# Designing a minibinder for Legionella PraB

The target is PraB, the protein activator of alkane oxidation from Legionella.

Target sequence: MLKKMIMATLCMINLSAYANEDLSCTVEVAVATPPVQFNQNVAFNVTNEFGLSKSLTMFGGKTPQFIDRLPCSPAPLTISATVYSIPTLFQGPAIGQCVLKAGPVILNGSGNSVSVVFPYDFNCPF

Starting binder: QLNPSKDQKLYSLSVYFEHKKTGEKLYHGVKRIVAKNDKEADKIVDKYYEERKKDYAKYPDEYKDYILKKERREIKENGQ

Modelled complex:
């Protein structure tokens, strides 16, 4: 009873703050096969200067996926990709990290989205 | 970022290899575009497809049993 009332009160406070934040933006990610192997993992990460960090890991050639519930704001998003070695019985170690060629991305309008493809849209120092 | 105007539509393009015998799909590229209509979108899809075919030329033996295909889908209201 008290726990439900507290949750309701917190929801009212959070609704006020939430009403000023649009989380409908997305980043669509794909891992091109070739050159990435179908059993090789790539982990995408989306970050901003305010502590946002969302990630998604996928194998090469899989159906494109979405990193969703991203804030729609003028804050630039940094998109990076970590490439892993091909696993044997266990997850292989990371080979390195790449960054988007286009640099930071701004998703400011409601429902805005961008599509990025590893490796073609990324710079890899290795 | 893409924000279509009143007379534009949003599309998702994808390019994938499909195995000739099994139908297995290996995705190679995805892109979002804006265009006035399906006909203009198809021109962009065809250009993207030809660009991706050049990437494939580097792997002629590895994917000899696959066919590169293209897909276009109109995205309506916060599409998927």
């Amino acid at each position: 009873m008290l726990k439900k009332m507290i949750m309701a009160t917190l929801c009212m406070i959070n609704l006020s703050a939430y009403a000023n934040e649009d989380l409908s933006c997305t980043v669509e990610v794909a891992v091109a096969t070739p050159p990435v192997q179908f059993n090789q993992n790539v982990a995408f990460n989306v970050t901003n200067e305010f502590g946002l960090s969302k990630s998604l890991t996928m194998f090469g050639g899989k159906t494109p996926q979405f990193i969703d519930r991203l804030p729609c704001s003028p804050a630039p998003l940094t998109i990076s990709a970590t490439v892993y070695s091909i696993p044997t019985l266990f997850q292989g170690p990371a080979i390195g990290q790449c960054v988007l060629k286009a640099g930071p991305v701004i998703l400011n309008g409601s429902g805005n989205s961008v599509s990025v493809v590893f490796p073609y849209d990324f710079n890899c120092p290795f | 970022q893409l924000n279509p105007s009143k007379d534009q539509k949003l599309y998702s393009l994808s390019v994938y290899f499909e195995h000739k015998k099994t139908g297995e799909k290996l995705y190679h590229g995805v892109k979002r575009i804006v265009a006035k209509n399906d006909k203009e979108a198809d021109k962009i899809v065809d250009k993207y497809y030809e660009e991706r075919k050049k990437d494939y030329a580097k792997y002629p033996d590895e994917y000899k049993d696959y066919i590169l295909k293209k897909e276009r889908r109109e995205i309506k209201e916060n599409g998927q």

All structures and outcomes here are computed predictions, untested by experiment.

## The binder's helix and strands

Q: Binder D55, on the helix, rests against target Y120. Does D55F improve predicted binding?

A: No, it is a large regression, and the mutant cannot be placed reliably on the target. Phenylalanine could in principle stack with tyrosine, but this spot may need something smaller or charged.

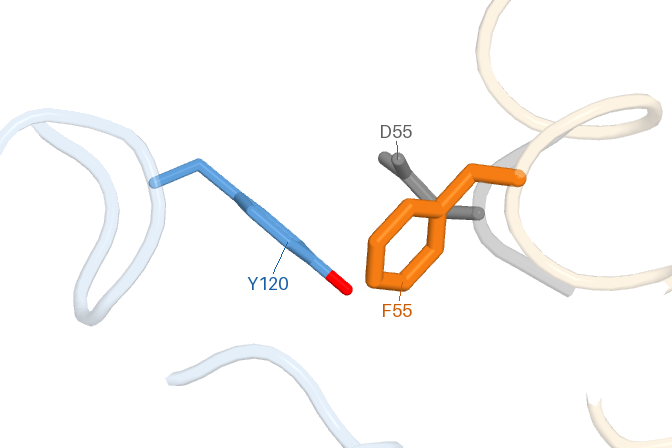
D55F laid onto the earlier pose near target Y120, with the old side chain gray, the new one orange and target residues blue. These views use one predicted model apiece and draw its polar contacts as dashes; the discussion ignores those that don't recur across predictions.

Q: Binder K31, on the second strand, only grazes target S115. With K31S, would you expect a stronger or weaker binder?

A: Much weaker in the prediction, with no dependable binding arrangement. So faint a contact does not explain the loss.

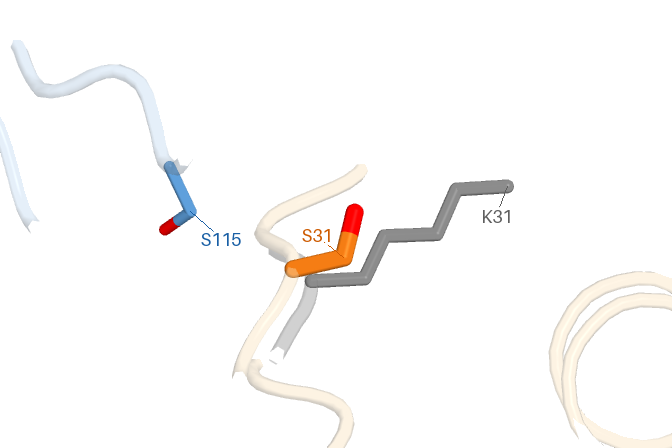
K31S beside target S115.

Q: Binder L26 lies against target T33, D55 against target Y120, and Y63 against target P34. Are L26I, D55Q and Y63F together an upgrade over the working design?

A: No, they are a steep predicted downgrade. The binder finds no clear position, and the blame cannot be assigned to any one mutation.

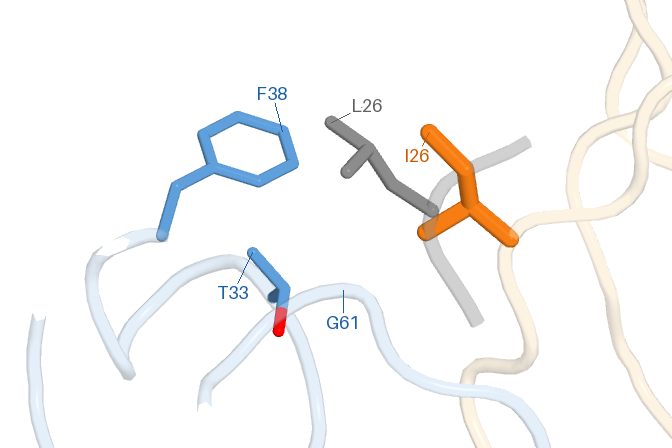
L26I near target T33, F38 and G61.

Q: Binder S12 brushes target E28, F17 meets target P34, and V30 sits against target E28, A30 and P64. Does the S12D, F17W, V30I mutant improve predicted binding?

A: No, it regresses sharply, and no convincing complex forms. Aspartate may repel target E28, or the larger side chains may crowd the interface; these effects are not separated.

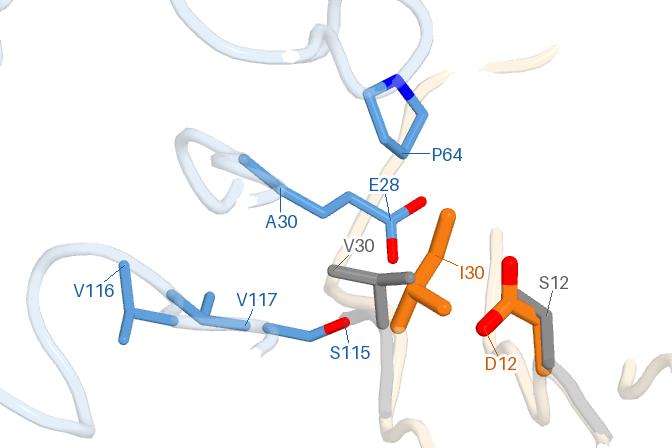
V30I and S12D laid onto the earlier pose near target E28, A30 and P64.

## The strand pairing at target T33 and G61

Q: Binder Y27 forms backbone hydrogen bonds with target T33 and G61 and leans on target K62, T63 and P64. Binder L26 touches target T33, and Y59 covers target P34 and P35. Would L26H, Y27V and Y59Q make a stronger or weaker binder?

A: Neither; predicted binding is comparable, and the mutations are not kept. H26 reaches target F38 and G61. V27 retains the backbone bond to target T33 and touches target A30 and P64, while Q59 has no lasting contact. The new contacts may offset the lost ones.

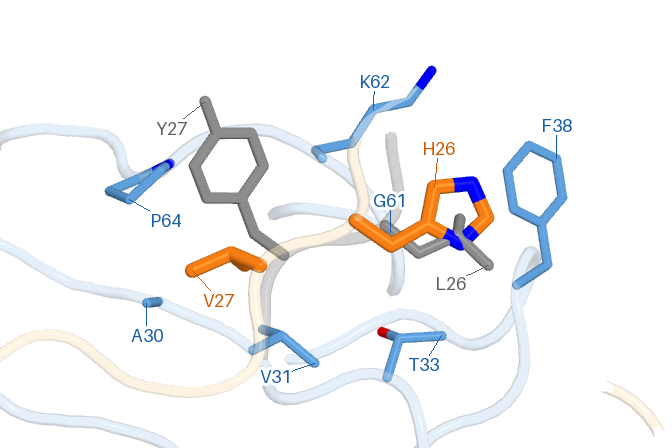
Y27V and L26H among target A30, T33, F38, G61 and P64.

Q: Binder H28 nestles among target A32, P34 and Y120 and hydrogen-bonds to the backbone of P34. Binder L26 and D55 touch target T33 and Y120, respectively. Is the L26F, H28E, D55F mutant an upgrade?

A: No, it is a severe predicted downgrade, without a settled placement. D55F is already damaging alone, so this says little about the other two.

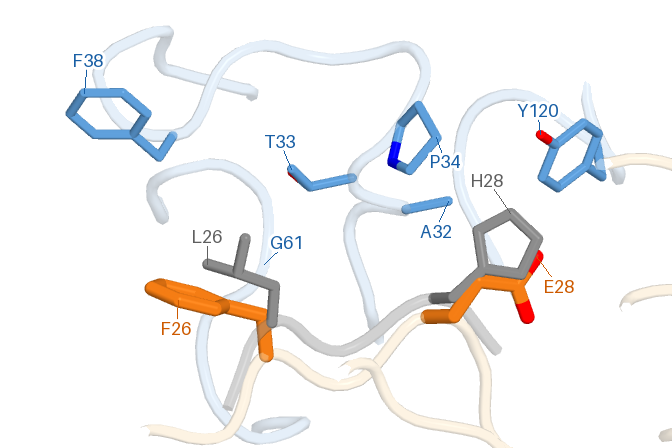
H28E and L26F laid onto the earlier pose near target T33, P34 and Y120.

Q: Does H28R alone, replacing the histidine tucked between target P34 and Y120, improve predicted binding?

A: No, it is a major regression, and the binder's position becomes uncertain. Arginine can also donate hydrogen bonds, but its long, charged side chain probably cannot reproduce the fit of a compact ring.

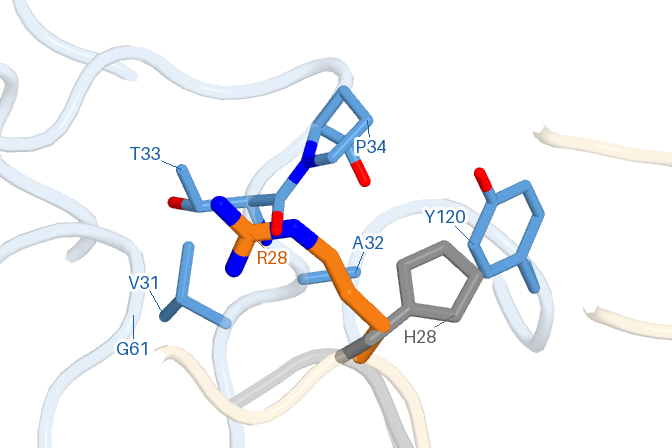
H28R laid onto the earlier pose near target A32, P34 and Y120.

Q: Binder Y27 pairs with the target backbone while lying along target K62, T63 and P64. Would Y27T give a stronger or weaker binder?

A: Far weaker, as modelled, with no reliable complex. Losing the ring's broad surface may matter, but similarly sized valine is tolerated alongside L26H and Y59Q. Threonine's polarity may be the difference, or those companions may compensate.

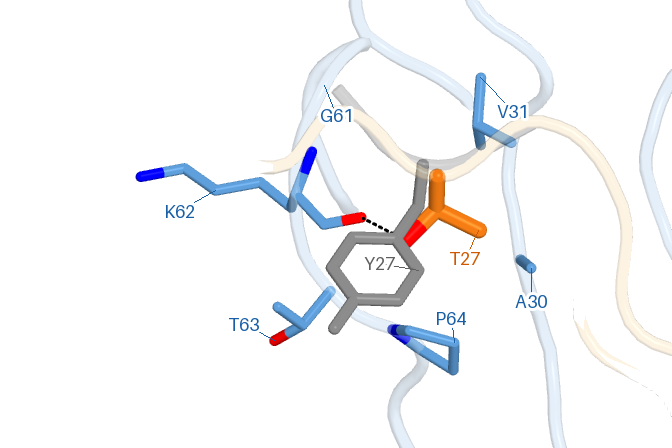
Y27T beside target G61, K62, T63 and P64.

## Around target E28

Q: Binder R32 forms a salt bridge with target E28 and touches target S113. Binder V30 meets target E28, A30 and P64, and Y59 meets target P34 and P35. Are V30N, R32H and Y59V an upgrade?

A: No, they are a large predicted downgrade, leaving no well-defined interface. Histidine is shorter than arginine and mostly neutral, so a broken salt bridge is plausible, though either other mutation could be responsible.

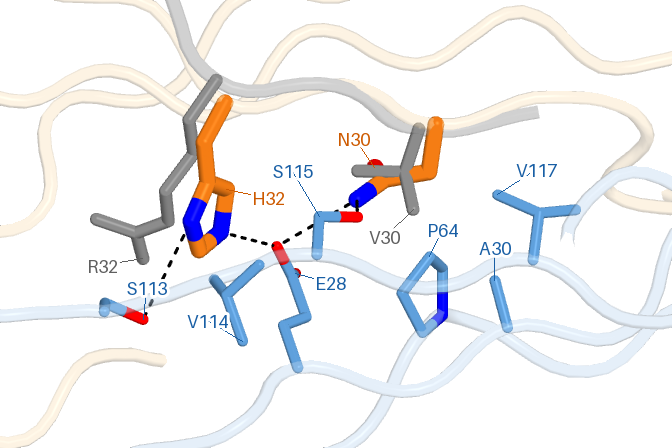
V30N and R32H near target E28, A30, P64 and S113.

Q: Binder S12, on the first strand, scarcely reaches target E28. Does S12K improve predicted binding?

A: Yes, it is an improvement, and S12K enters the working design. K12 lies against target E28 and forms a salt bridge with it. Binder R32 gains contact with target V114 and S115, while binder N3 loses its hydrogen bond to target N112. Lysine likely supplies the reach and positive charge that serine lacks.

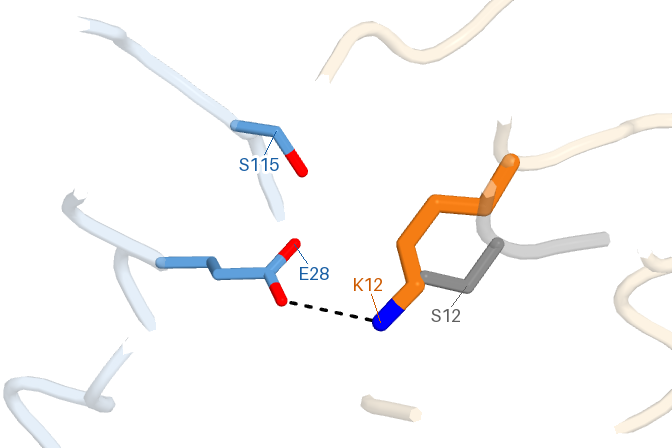
S12K near target E28 and S115.

## The faces toward target G61, P64 and P34

Q: In the working design, binder L26 only skims target T33 and G61. Would L26N make a stronger or weaker binder?

A: Weaker, by prediction, so leucine stays. N26 keeps just a faint touch on target G61. Such a small change in contacts offers little explanation, though asparagine's generally poor fit in strands may contribute.

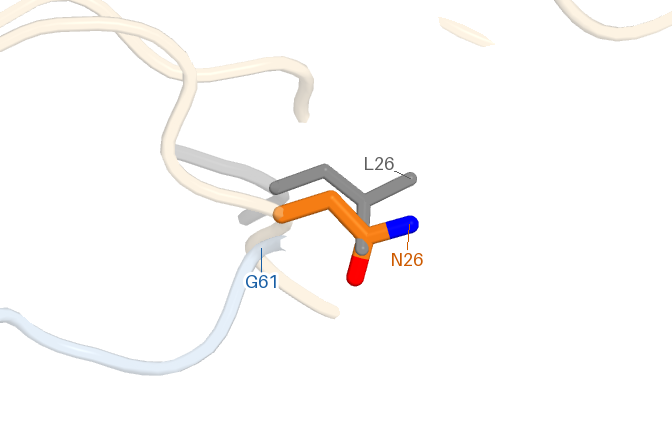
L26N beside target G61.

Q: Binder F17 rests on target P34, K25 grazes target G61, and V30 now sits against target P64 and V117. Are F17M, K25N and V30G an upgrade over the working design?

A: Yes, they are a large predicted upgrade, and all three are kept. M17 touches both T33 and P34 of the target, N25 still grazes target G61, and G30 hardly reaches target V117. Binder L26 settles against target G61, and binder Y27 trades target T63 for A30 and G61. Binder D55 loses a hydrogen bond to target Y120. Removing valine's bulk may let the strand sit closer, but this mutant cannot apportion the credit.

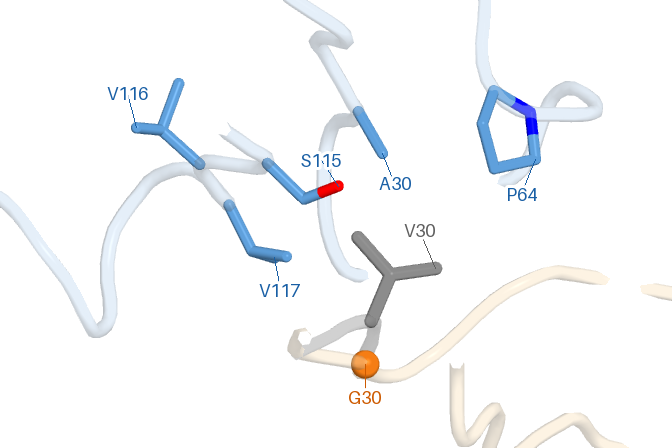
V30G near target A30, P64 and V117.

Q: Binder M17 spans target T33 and P34. Does reversing it with M17F improve predicted binding?

A: No, it is a regression, so methionine stays. F17 touches only target P34. Binder L26 loses its contact with target G61, binder H28 loses target Y120, and binder Y63 swaps packing against target T33 for a hydrogen bond. This isolates a contribution from methionine, whose flexible chain probably fits where a rigid ring disturbs its neighbours.

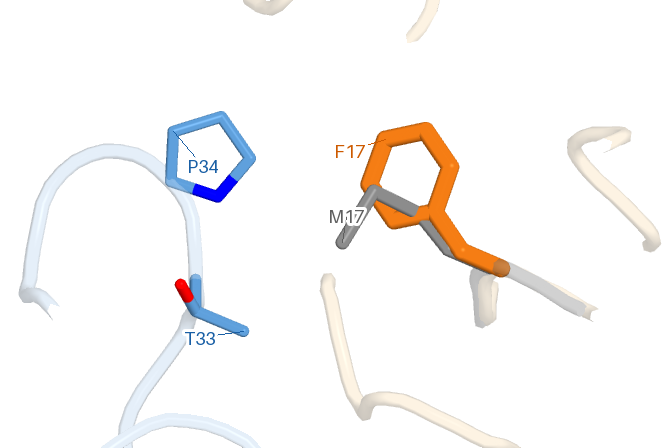
M17F beside target T33 and P34.

## The binder's loops and the patch around target Y120

Q: Binder loop residues L2 and Q8 have no consistent target contact, while D55 still touches target Y120. Would L2V, Q8E and D55F give a stronger or weaker binder?

A: A much weaker one is predicted, with no trustworthy placement. D55F is the likeliest cause, given its effect alone on the starting binder, although the loop mutations are not cleared.

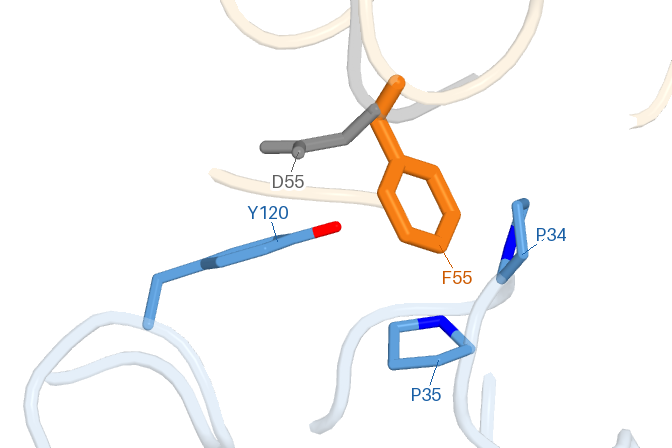
D55F laid onto the earlier pose near target P34, P35 and Y120.

Q: Binder Y63, in a loop, lies over target T33 and P34. Is Y63F an upgrade?

A: No, it is a sideways move in predicted binding and is not kept. F63 touches the same residues, suggesting that the ring does the work and the hydroxyl is dispensable.

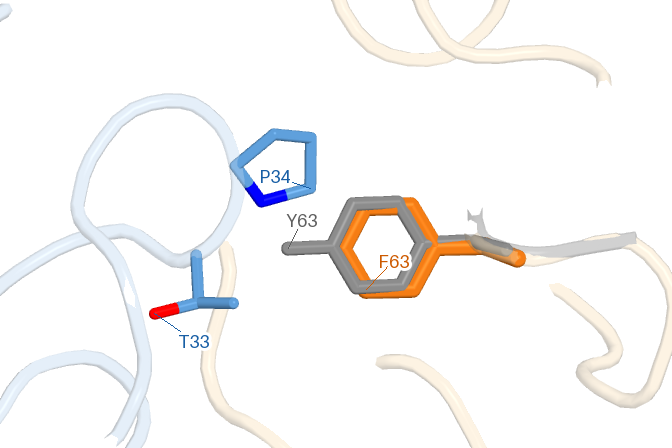
Y63F beside target T33 and P34.

Q: Binder Y27 pairs with target T33 and G61 and touches target A30 and P64. Binder H28 hydrogen-bonds to the target backbone at T33 and P34 and, like binder R52, leans on target Y120. Does the Y27N, H28V, R52L mutant improve predicted binding?

A: No, it is a large regression, and the binder docks differently. N27 pairs with target P104 and I106 and contacts target A102 and V105. V28 only brushes the target around I106 and S113, and L52 grazes target N112. The mutations together probably remove side chains that hold the strand at its original site.

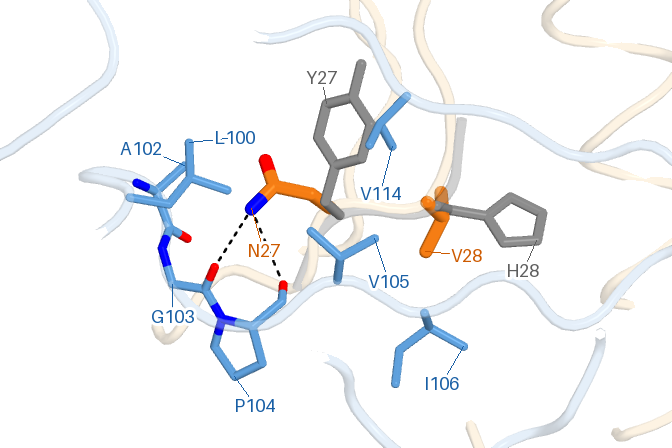
Y27N and H28V near target A102, P104, V105 and I106, with the old binder laid onto the new pose.

## The whole interface

The best design carries S12K, F17M, K25N and V30G. It is predicted to bind far better than the starting binder, through a confidently modelled interface.

Its sequence: QLNPSKDQKLYKLSVYMEHKKTGENLYHGGKRIVAKNDKEADKIVDKYYEERKKDYAKYPDEYKDYILKKERREIKENGQ

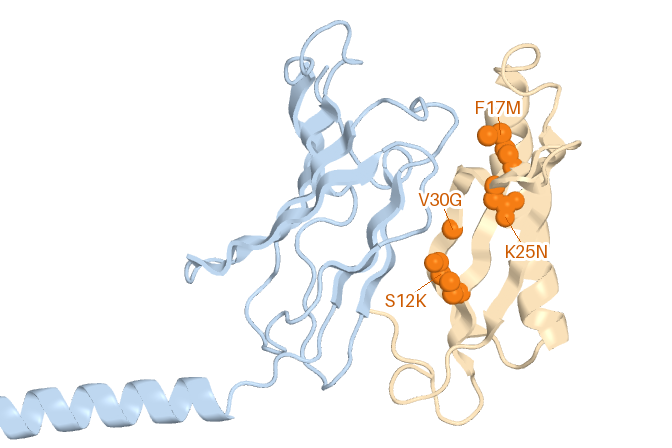
The whole final complex, with the target pale blue, the binder pale orange and side chains that differ from the start as orange spheres.

The predictions favor a binder strand that pairs with the target backbone at T33 and G61. Binder Y27 makes that pairing and offers a broad ring to the surface near target P64, while H28 combines a compact ring with hydrogen bonds to the target backbone. Around target P34 and P35, they favor nonpolar cover: flexible methionine at binder position 17 and aromatic rings at 56, 59 and 63. Tyrosine and phenylalanine serve about equally at 63, whereas 56 is untested and 59 is never changed alone.

Target E28 is best met by long, positive side chains, binder K12 and R32. Glycine at binder position 30 and asparagine at 25 belong to the best design, but their separate contributions are unknown.

On the binder, the predictions disfavor phenylalanine at 55 or 17, arginine at 28, threonine at 27, asparagine at 26 and serine at 31. Those last two show that a residue making little contact is not necessarily free to change.